The target was the anti-sigma B factor RsbW from an Armatimonadota bacterium, or possibly one domain of that protein. Its binding site combined acidic and hydrophobic residues on helices with a loop rich in glycine and proline.

Target sequence: MDSTSNGDGTAVELKIPCEPEYVGVARLMILGVASRMSFPYDQVEDLRLAVGEACTSAIGRSRQAGQDKSEITVKCLIQEGKLTIQVSDSVRGSNSEAAKHSGGSEPPEGGEISALLMEILVDEIRTESDPTAGTTVTMVKYLEGS

Starting 74-residue minibinder: SGRDYTYEEFAALVRLILAARRRARGVPREEAIREYRAIREMLSALEAEASPRSRTALARIKDFLDQDFEPYLQ

The predicted pose of the binder on its target:
Amino acid sequence: MDSTSNGDGTAVELKIPCEPEYVGVARLMILGVASRMSFPYDQVEDLRLAVGEACTSAIGRSRQAGQDKSEITVKCLIQEGKLTIQVSDSVRGSNSEAAKHSGGSEPPEGGEISALLMEILVDEIRTESDPTAGTTVTMVKYLEGS
Amino acid sequence: SGRDYTYEEFAALVRLILAARRRARGVPREEAIREYRAIREMLSALEAEASPRSRTALARIKDFLDQDFEPYLQ
Repeated sequence: MDSTSNGDGTAVELKIPCEPEYVGVARLMILGVASRMSFPYDQVEDLRLAVGEACTSAIGRSRQAGQDKSEITVKCLIQEGKLTIQVSDSVRGSNSEAAKHSGGSEPPEGGEISALLMEILVDEIRTESDPTAGTTVTMVKYLEGS
Repeated sequence: SGRDYTYEEFAALVRLILAARRRARGVPREEAIREYRAIREMLSALEAEASPRSRTALARIKDFLDQDFEPYLQ
């Protein structure tokens, strides 16, 4: 019987200042969520690193834009066999291409390294930027053997 | 001047770091630290030969290595 009930998903949300000292809080949230989902140790570590990089990228955008009151929102969508993590910032005027693939011979820039790290650490990644609403990075990790 | 490294070369470096972290769980701490130091030394050598653009990217990779191995460092 293949049934995924409507009540299967759970959402957990965290808001932190766009400052480096709070990134550890987001990593702790991911540790708790991923551990409860029985992700293997190395995948939990990959997810913690990925969310840390997404937060660090948002902080970089905030500093470049001079928006010291920006916030980061980390949402976890917990589903059977699947964790979706969305990292959103409220930085205006950013046109980040950080998650865009660049599978060529062109030398990457620092922002492209952030996208590279996240791309390798998770199964799926998507970035959406809005000059008036900010940037959202969506990352998906599937539980192996679920 | 200096060397530009490609996206694929940076991806290989990241994958090497992740493989090393995974090996670290199965070896004595002293051996994990030796591998970390060898990787860090290699990154520094690449950095010394790098163009300014690639040097900045390598510095980010070096920071990632340090962050990934923090539980093993003093």

All structures were modeled, and every effect on binding is a prediction drawn from those models. Each variant was made from, and compared with, the best design so far, called the template. Mutated positions always belong to the binder.

The first variant changed R to N at position 15, in helix 1, where the arginine lay against target I120. This was predicted to impair binding severely, and no reliable bound arrangement emerged. Asparagine may have been too short to replace a contact that mattered in this template.

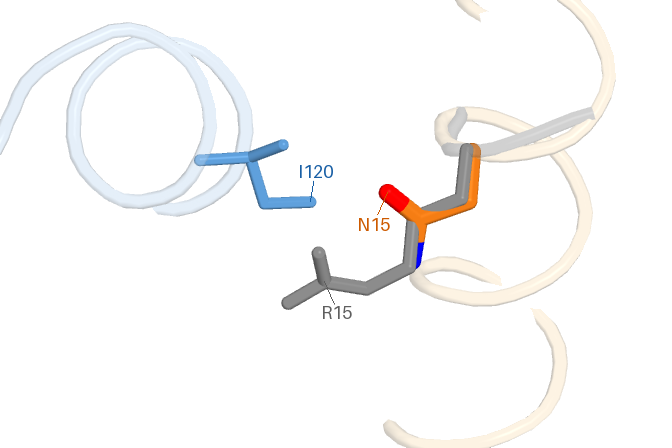
R to N at position 15 near target I120, overlaid on the template's pose, with the old side chain gray, the new one orange and target residues blue. Dashes in these pictures mark polar contacts in a single prediction; some don't hold up in repeat predictions, and the text doesn't count them.

Next came L to I at position 13, a helix 1 site with no stable target contact. The variant ranked level with the template and was not kept. Isoleucine made no lasting contact either, although binder Y7 gained one with target P108.

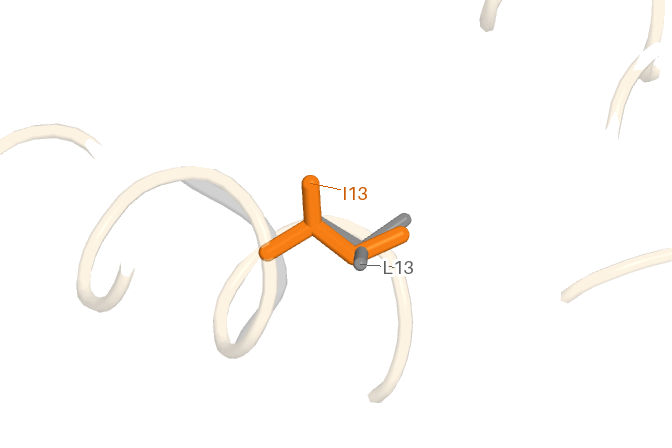
L to I at position 13, with no target residue close enough to show.

In helix 3, I to A at position 61 shortened a side chain that rested on target I113. The mutation was computed to be unfavorable. The complex could not be modeled with confidence, perhaps because a lone methyl group left the hydrophobic packing incomplete.

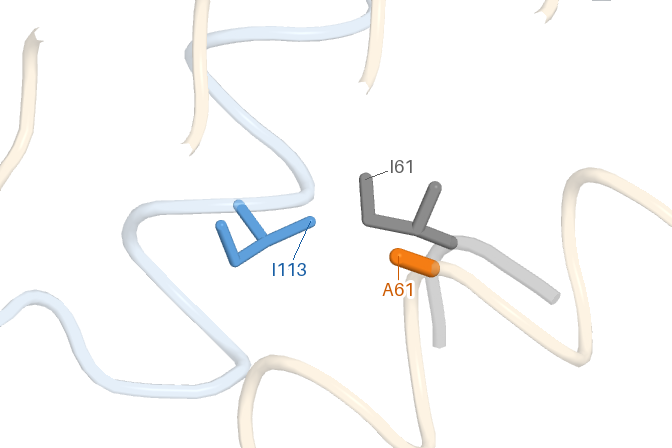
I to A at position 61, beside target I113.

One variant combined R to D at position 15 with R to Y at position 60. Binder R15 touched target I120, while R60, in helix 3, formed a salt bridge to target E53, hydrogen bonded to S114 and packed against I113. The pair ranked far lower and gave no dependable pose. Removing two positive charges and adding a negative one probably suited this acidic site poorly, but the two effects could not be separated.

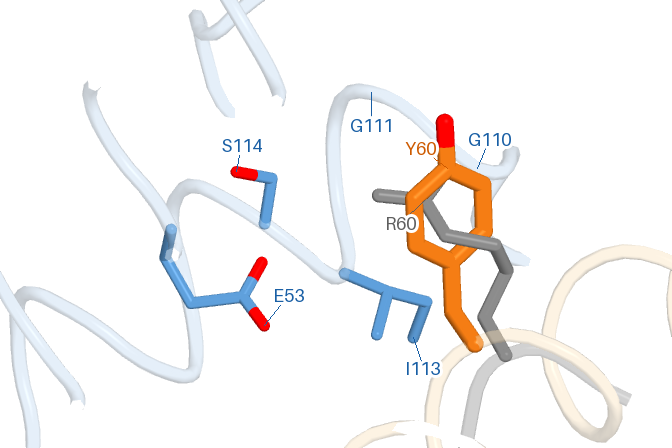
R to Y at position 60, with target E53, I113 and S114.

The mutation Q to I at position 67 replaced a helix 3 glutamine that only grazed target R27 and L49. It was predicted to improve binding, and the variant became the template. Isoleucine packed against L49, and this nonpolar pairing likely explained the gain. It came even though binder I61 lost its contact with target I113 and binder D68 moved near the like-charged target E45.

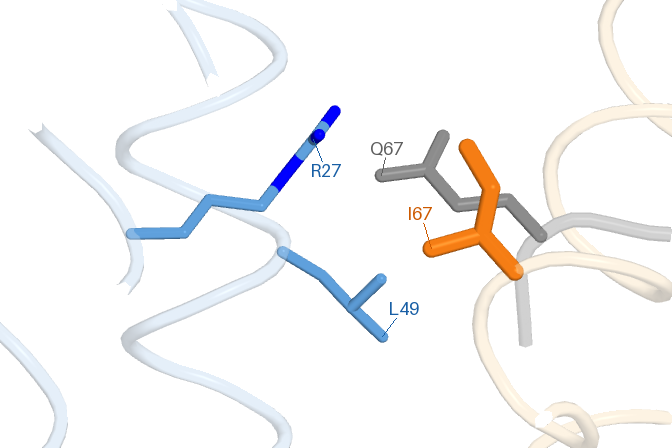
Q to I at position 67, with target R27 and L49.

R to S at position 22 was then paired with F to Y at position 64. In helix 1, R22 lay against target D42 and formed a salt bridge with D46; in helix 3, F64 contacted target L49, L117 and L121. Together the mutations were predicted to diminish binding sharply. No trustworthy pose remained. The lost salt bridge, a hydroxyl group placed among leucines, or both could have been responsible.

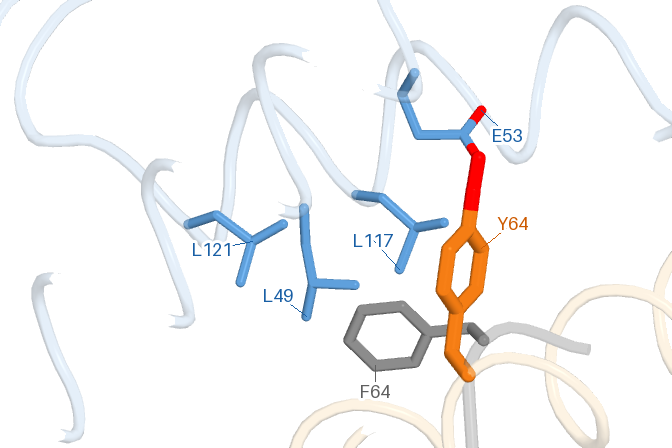
F to Y at position 64, with target L49, E53, L117 and L121.

With L to G at position 18, helix 1 lost a side chain that packed on target L121. This variant ranked higher and took over as the template. Glycine scarcely reached target I120, but contacts shifted elsewhere: binder Y7 met target E112, binder A11 met target L116, and the backbones of binder E8 and target G104 formed a hydrogen bond. Binder R15 left target I120, and hydrogen bonds from binder Y7 to target E119 and from binder R21 to the target D42 backbone disappeared. Removing bulk apparently let the helix settle differently, outweighing glycine's usual cost to helix stability.

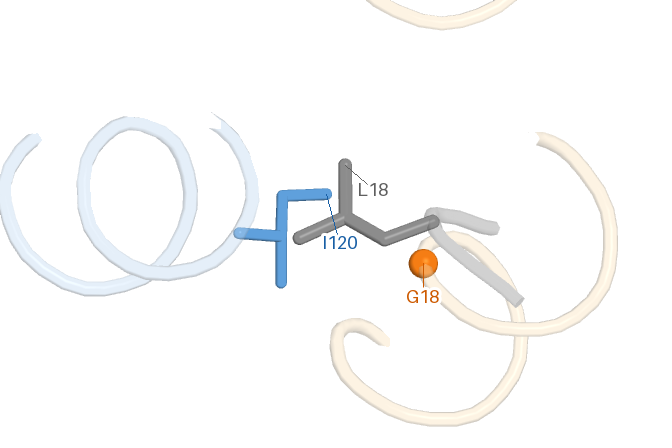
L to G at position 18 near target I120, with the old binder overlaid on the new pose.

R to K at position 60 altered the residue that held target E53 by a salt bridge and S114 by a hydrogen bond. Predicted binding was essentially unchanged, so the template stood. Lysine preserved both interactions and packed on target I113 and S114, suggesting that the two long, basic side chains served equally well.

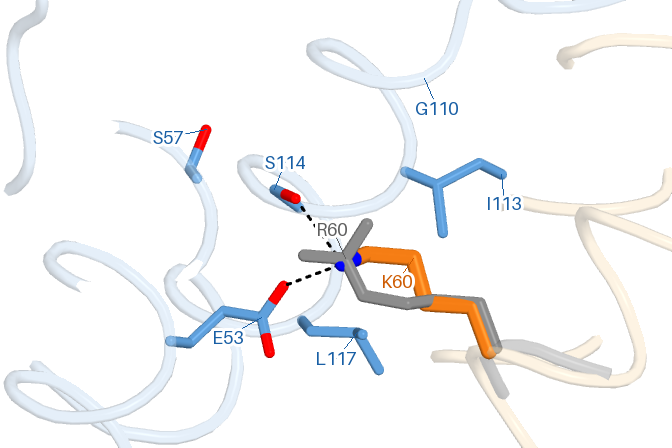
R to K at position 60, with target E53, I113 and S114.

Near the start of helix 1, E to T at position 8 changed a residue that lay against target G104 and bonded to it backbone to backbone. The mutation was computed to be neutral and was set aside. Threonine retained that bond and added another to the G104 backbone. The main-chain interaction presumably mattered more than the side chain's identity.

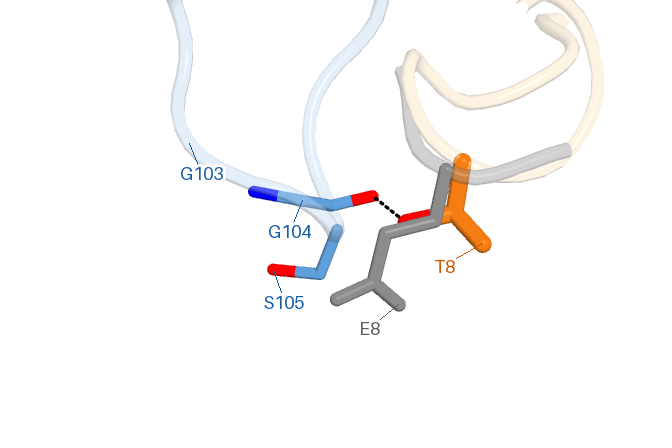
E to T at position 8, with target G103, G104 and S105.

I to F at position 61 enlarged a residue that was again touching target I113 in this template. The model predicted impaired binding. Phenylalanine reached both I113 and L117 of the target, but binder A11 lost its contact with target L116. Since alanine had also been unfavorable, the position seemed to suit a side chain of intermediate size.

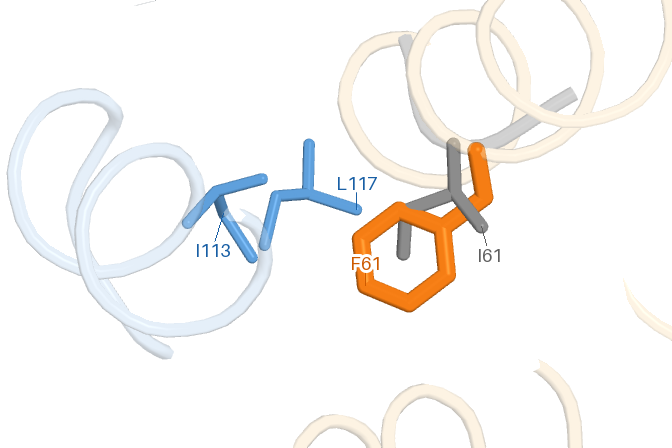
I to F at position 61, with target I113 and L117.

Another variant joined R to K at position 22 with R to H at position 60. By now R22 had no stable target contact, whereas R60 still bonded to target E53 and S114. The combination was predicted to boost binding and became the template. K22 made no lasting contact, while H60 hydrogen bonded to E53 and packed against target I113, S114 and L117. A compact, polar ring plausibly suited this boundary between charged and hydrophobic surface, although neither mutation was tested alone.

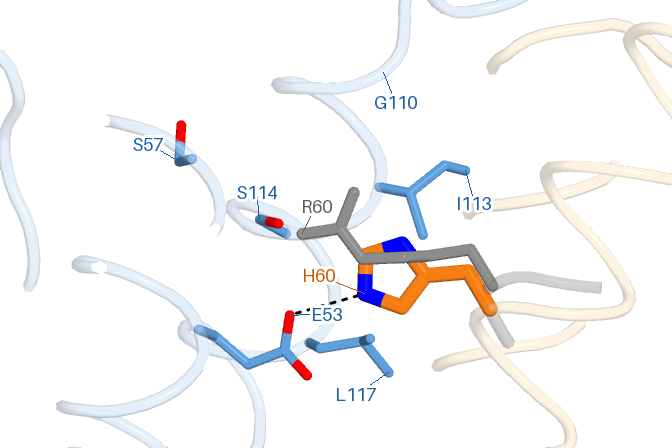
R to H at position 60, with target E53, I113, S114 and L117.

R to N at position 15 returned, accompanied by E to L at position 35 in helix 2. Neither original residue contacted the target consistently in this template. The variant ranked about the same and was not retained. N15 just brushed target I120, and L35 formed no stable contact. The contrast with the first variant suggested that R15 had become dispensable once it no longer packed on I120.

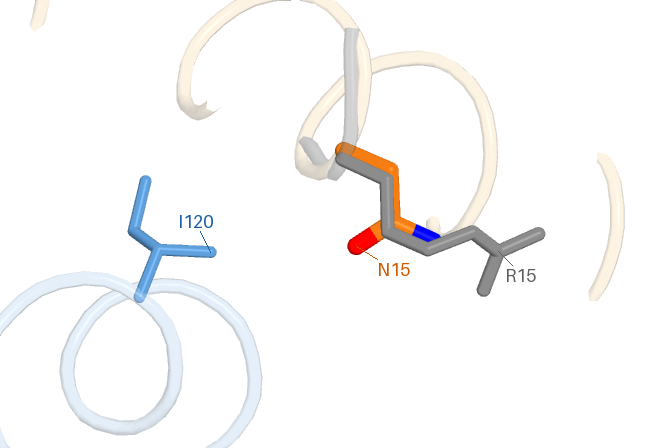
R to N at position 15, near target I120.

R to E at position 25 reversed a charge in helix 1. The arginine formed salt bridges with target D42 and D46, and also packed on D42 and hydrogen bonded to its backbone. The reversal was computed to be highly unfavorable, leaving no credible pose. Glutamate would be expected to repel the two aspartates that arginine had attracted.

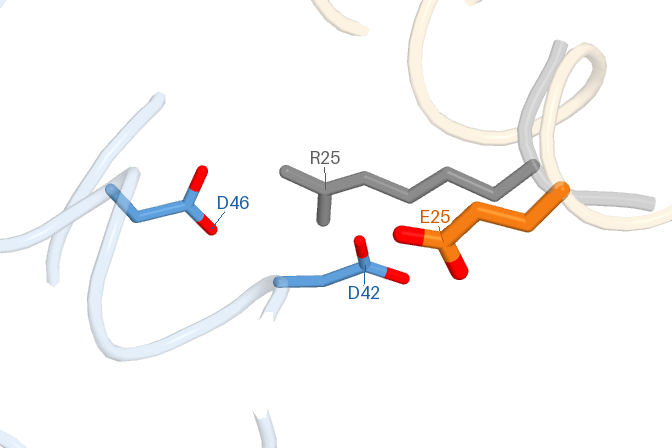
R to E at position 25, overlaid on the template's pose, with target D42 and D46.

The same arginine was replaced by R to H at position 25, together with F to I at position 64, where the ring contacted target L49, L117, I120 and L121. This variant ranked much lower, and its placement on the target was uncertain. Histidine, shorter and mostly uncharged, probably could not bridge the aspartates, and isoleucine may have covered too little of the hydrophobic patch. Either could have caused the decline.

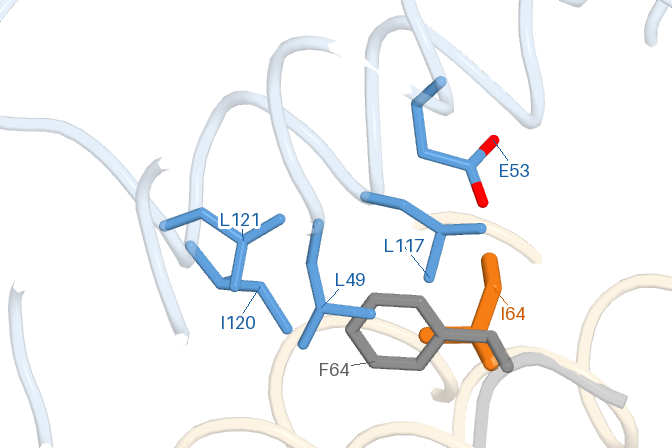
F to I at position 64, overlaid on the template's pose, with target L49, L117, I120 and L121.

V to Q at position 14 affected a helix 1 residue nestled against target L116, L117 and I120. A large loss of binding was predicted, with no well-defined complex. The longer, polar glutamine likely fitted poorly among three aliphatic side chains that offered its amide no hydrogen bonds.

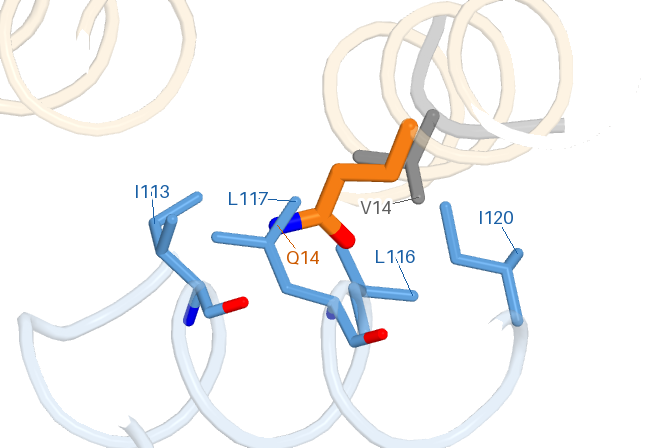
V to Q at position 14, overlaid on the template's pose, with target L116, L117 and I120.

In the binder's N-terminal loop, Y to F at position 5 removed the hydroxyl from a ring that only skimmed target P107 and P108. The ranking hardly moved, and tyrosine stayed. Phenylalanine made the same marginal contacts, so the hydroxyl appeared to contribute little.

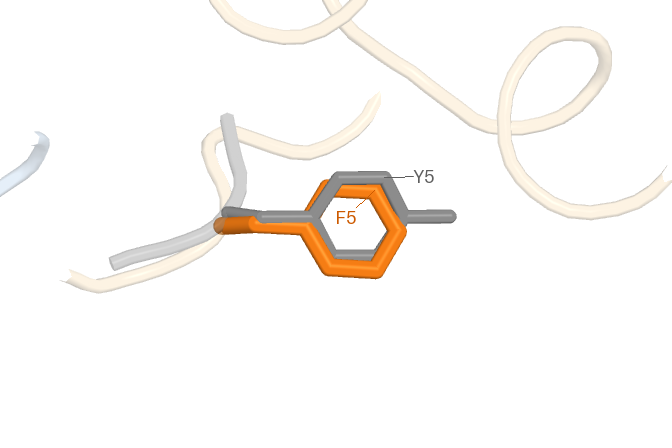
Y to F at position 5, with no target residue near enough to draw.

Y to F at position 5 was also combined with R to N at position 15, the tyrosine lying at the edge of the interface and the arginine lacking a stable contact. The pair had no appreciable predicted effect and was not adopted. F5 grazed the same target prolines and N15 grazed target I120, consistent with minor roles for both positions in this template.

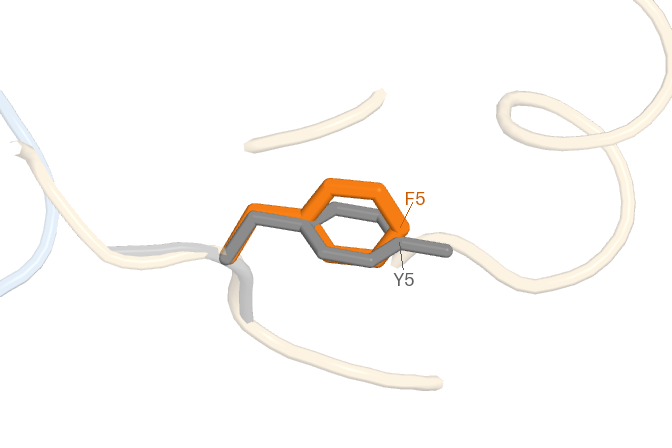
Y to F at position 5 in the double variant, with no target residue close enough to show.

L to A at position 16 trimmed a helix 1 residue with no persistent target contact. Computed binding stayed about the same, as did the template. Alanine also remained out of contact, and its affinity for helical structure may have made the replacement easy to accommodate.

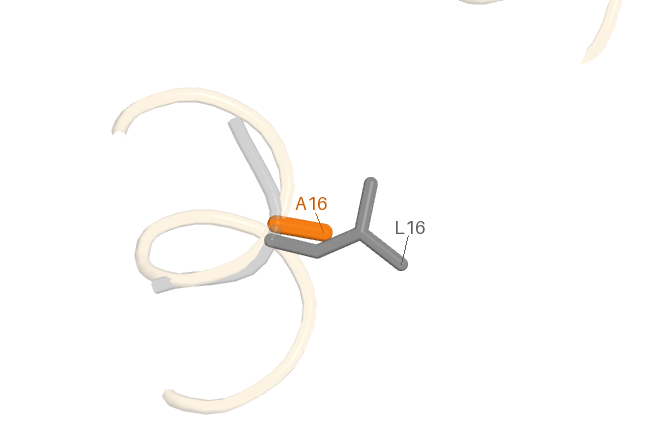
L to A at position 16, with no target residue within drawing range.

F to Q at position 10 replaced a helix 1 ring that packed against target P108 and I113. The mutation was predicted to diminish binding greatly. Glutamine kept only the I113 contact, and binder D4, T6 and Y7 lost their respective contacts with target P107, S105 and G104. The ring had probably helped hold the target loop against the binder's N-terminal end.

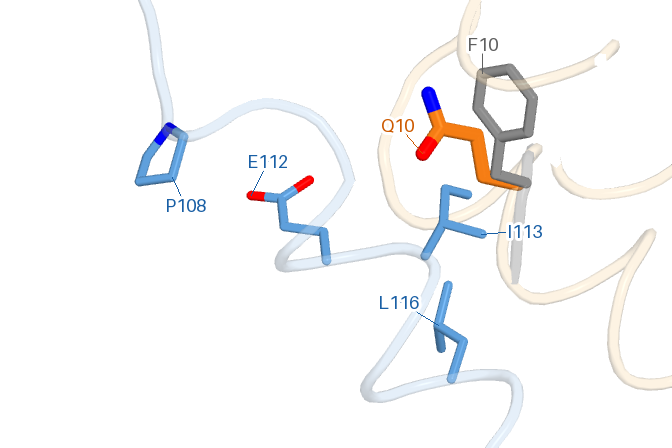
F to Q at position 10, with target P108, E112, I113 and L116.

The best design carried L to G at position 18, R to K at position 22, R to H at position 60 and Q to I at position 67. It ranked far higher than the starting binder, and its interface was modeled with confidence.

Final sequence: SGRDYTYEEFAALVRLIGAARKRARGVPREEAIREYRAIREMLSALEAEASPRSRTALAHIKDFLDIDFEPYLQ

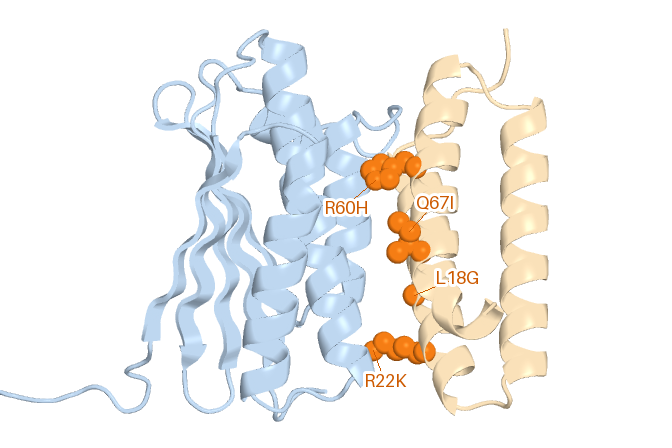
The final complex, with the target pale blue, the binder pale orange and the side chains that differ from the start as orange spheres.

For this target, the predictions favored a hydrophobic center built from well-fitted side chains. Binder F10 lay on target P108 and I113, V14 on target L116, L117 and I120, and the medium-sized I61 on target I113. Binder F64 spanned target L49, L117, I120 and L121, though it was only ever mutated alongside another residue. Nonpolar I67 extended the coverage of L49, while position 18 fared better with glycine than with leucine.

Around that center, the models favored arginines at binder positions 21 and 25 facing the target aspartates, R21 at D46 and R25 at both D42 and D46. Position 60 suited a hydrogen bond donor to target E53, with histidine preferred in combination with K22. Binder Y7 and E8 held the target loop through backbone hydrogen bonds, and positions 5, 8, 13 and 16 tolerated the substitutions tried. The predictions argued against polar residues at positions 10 and 14, shrinking or enlarging position 61, and negative charge at position 25.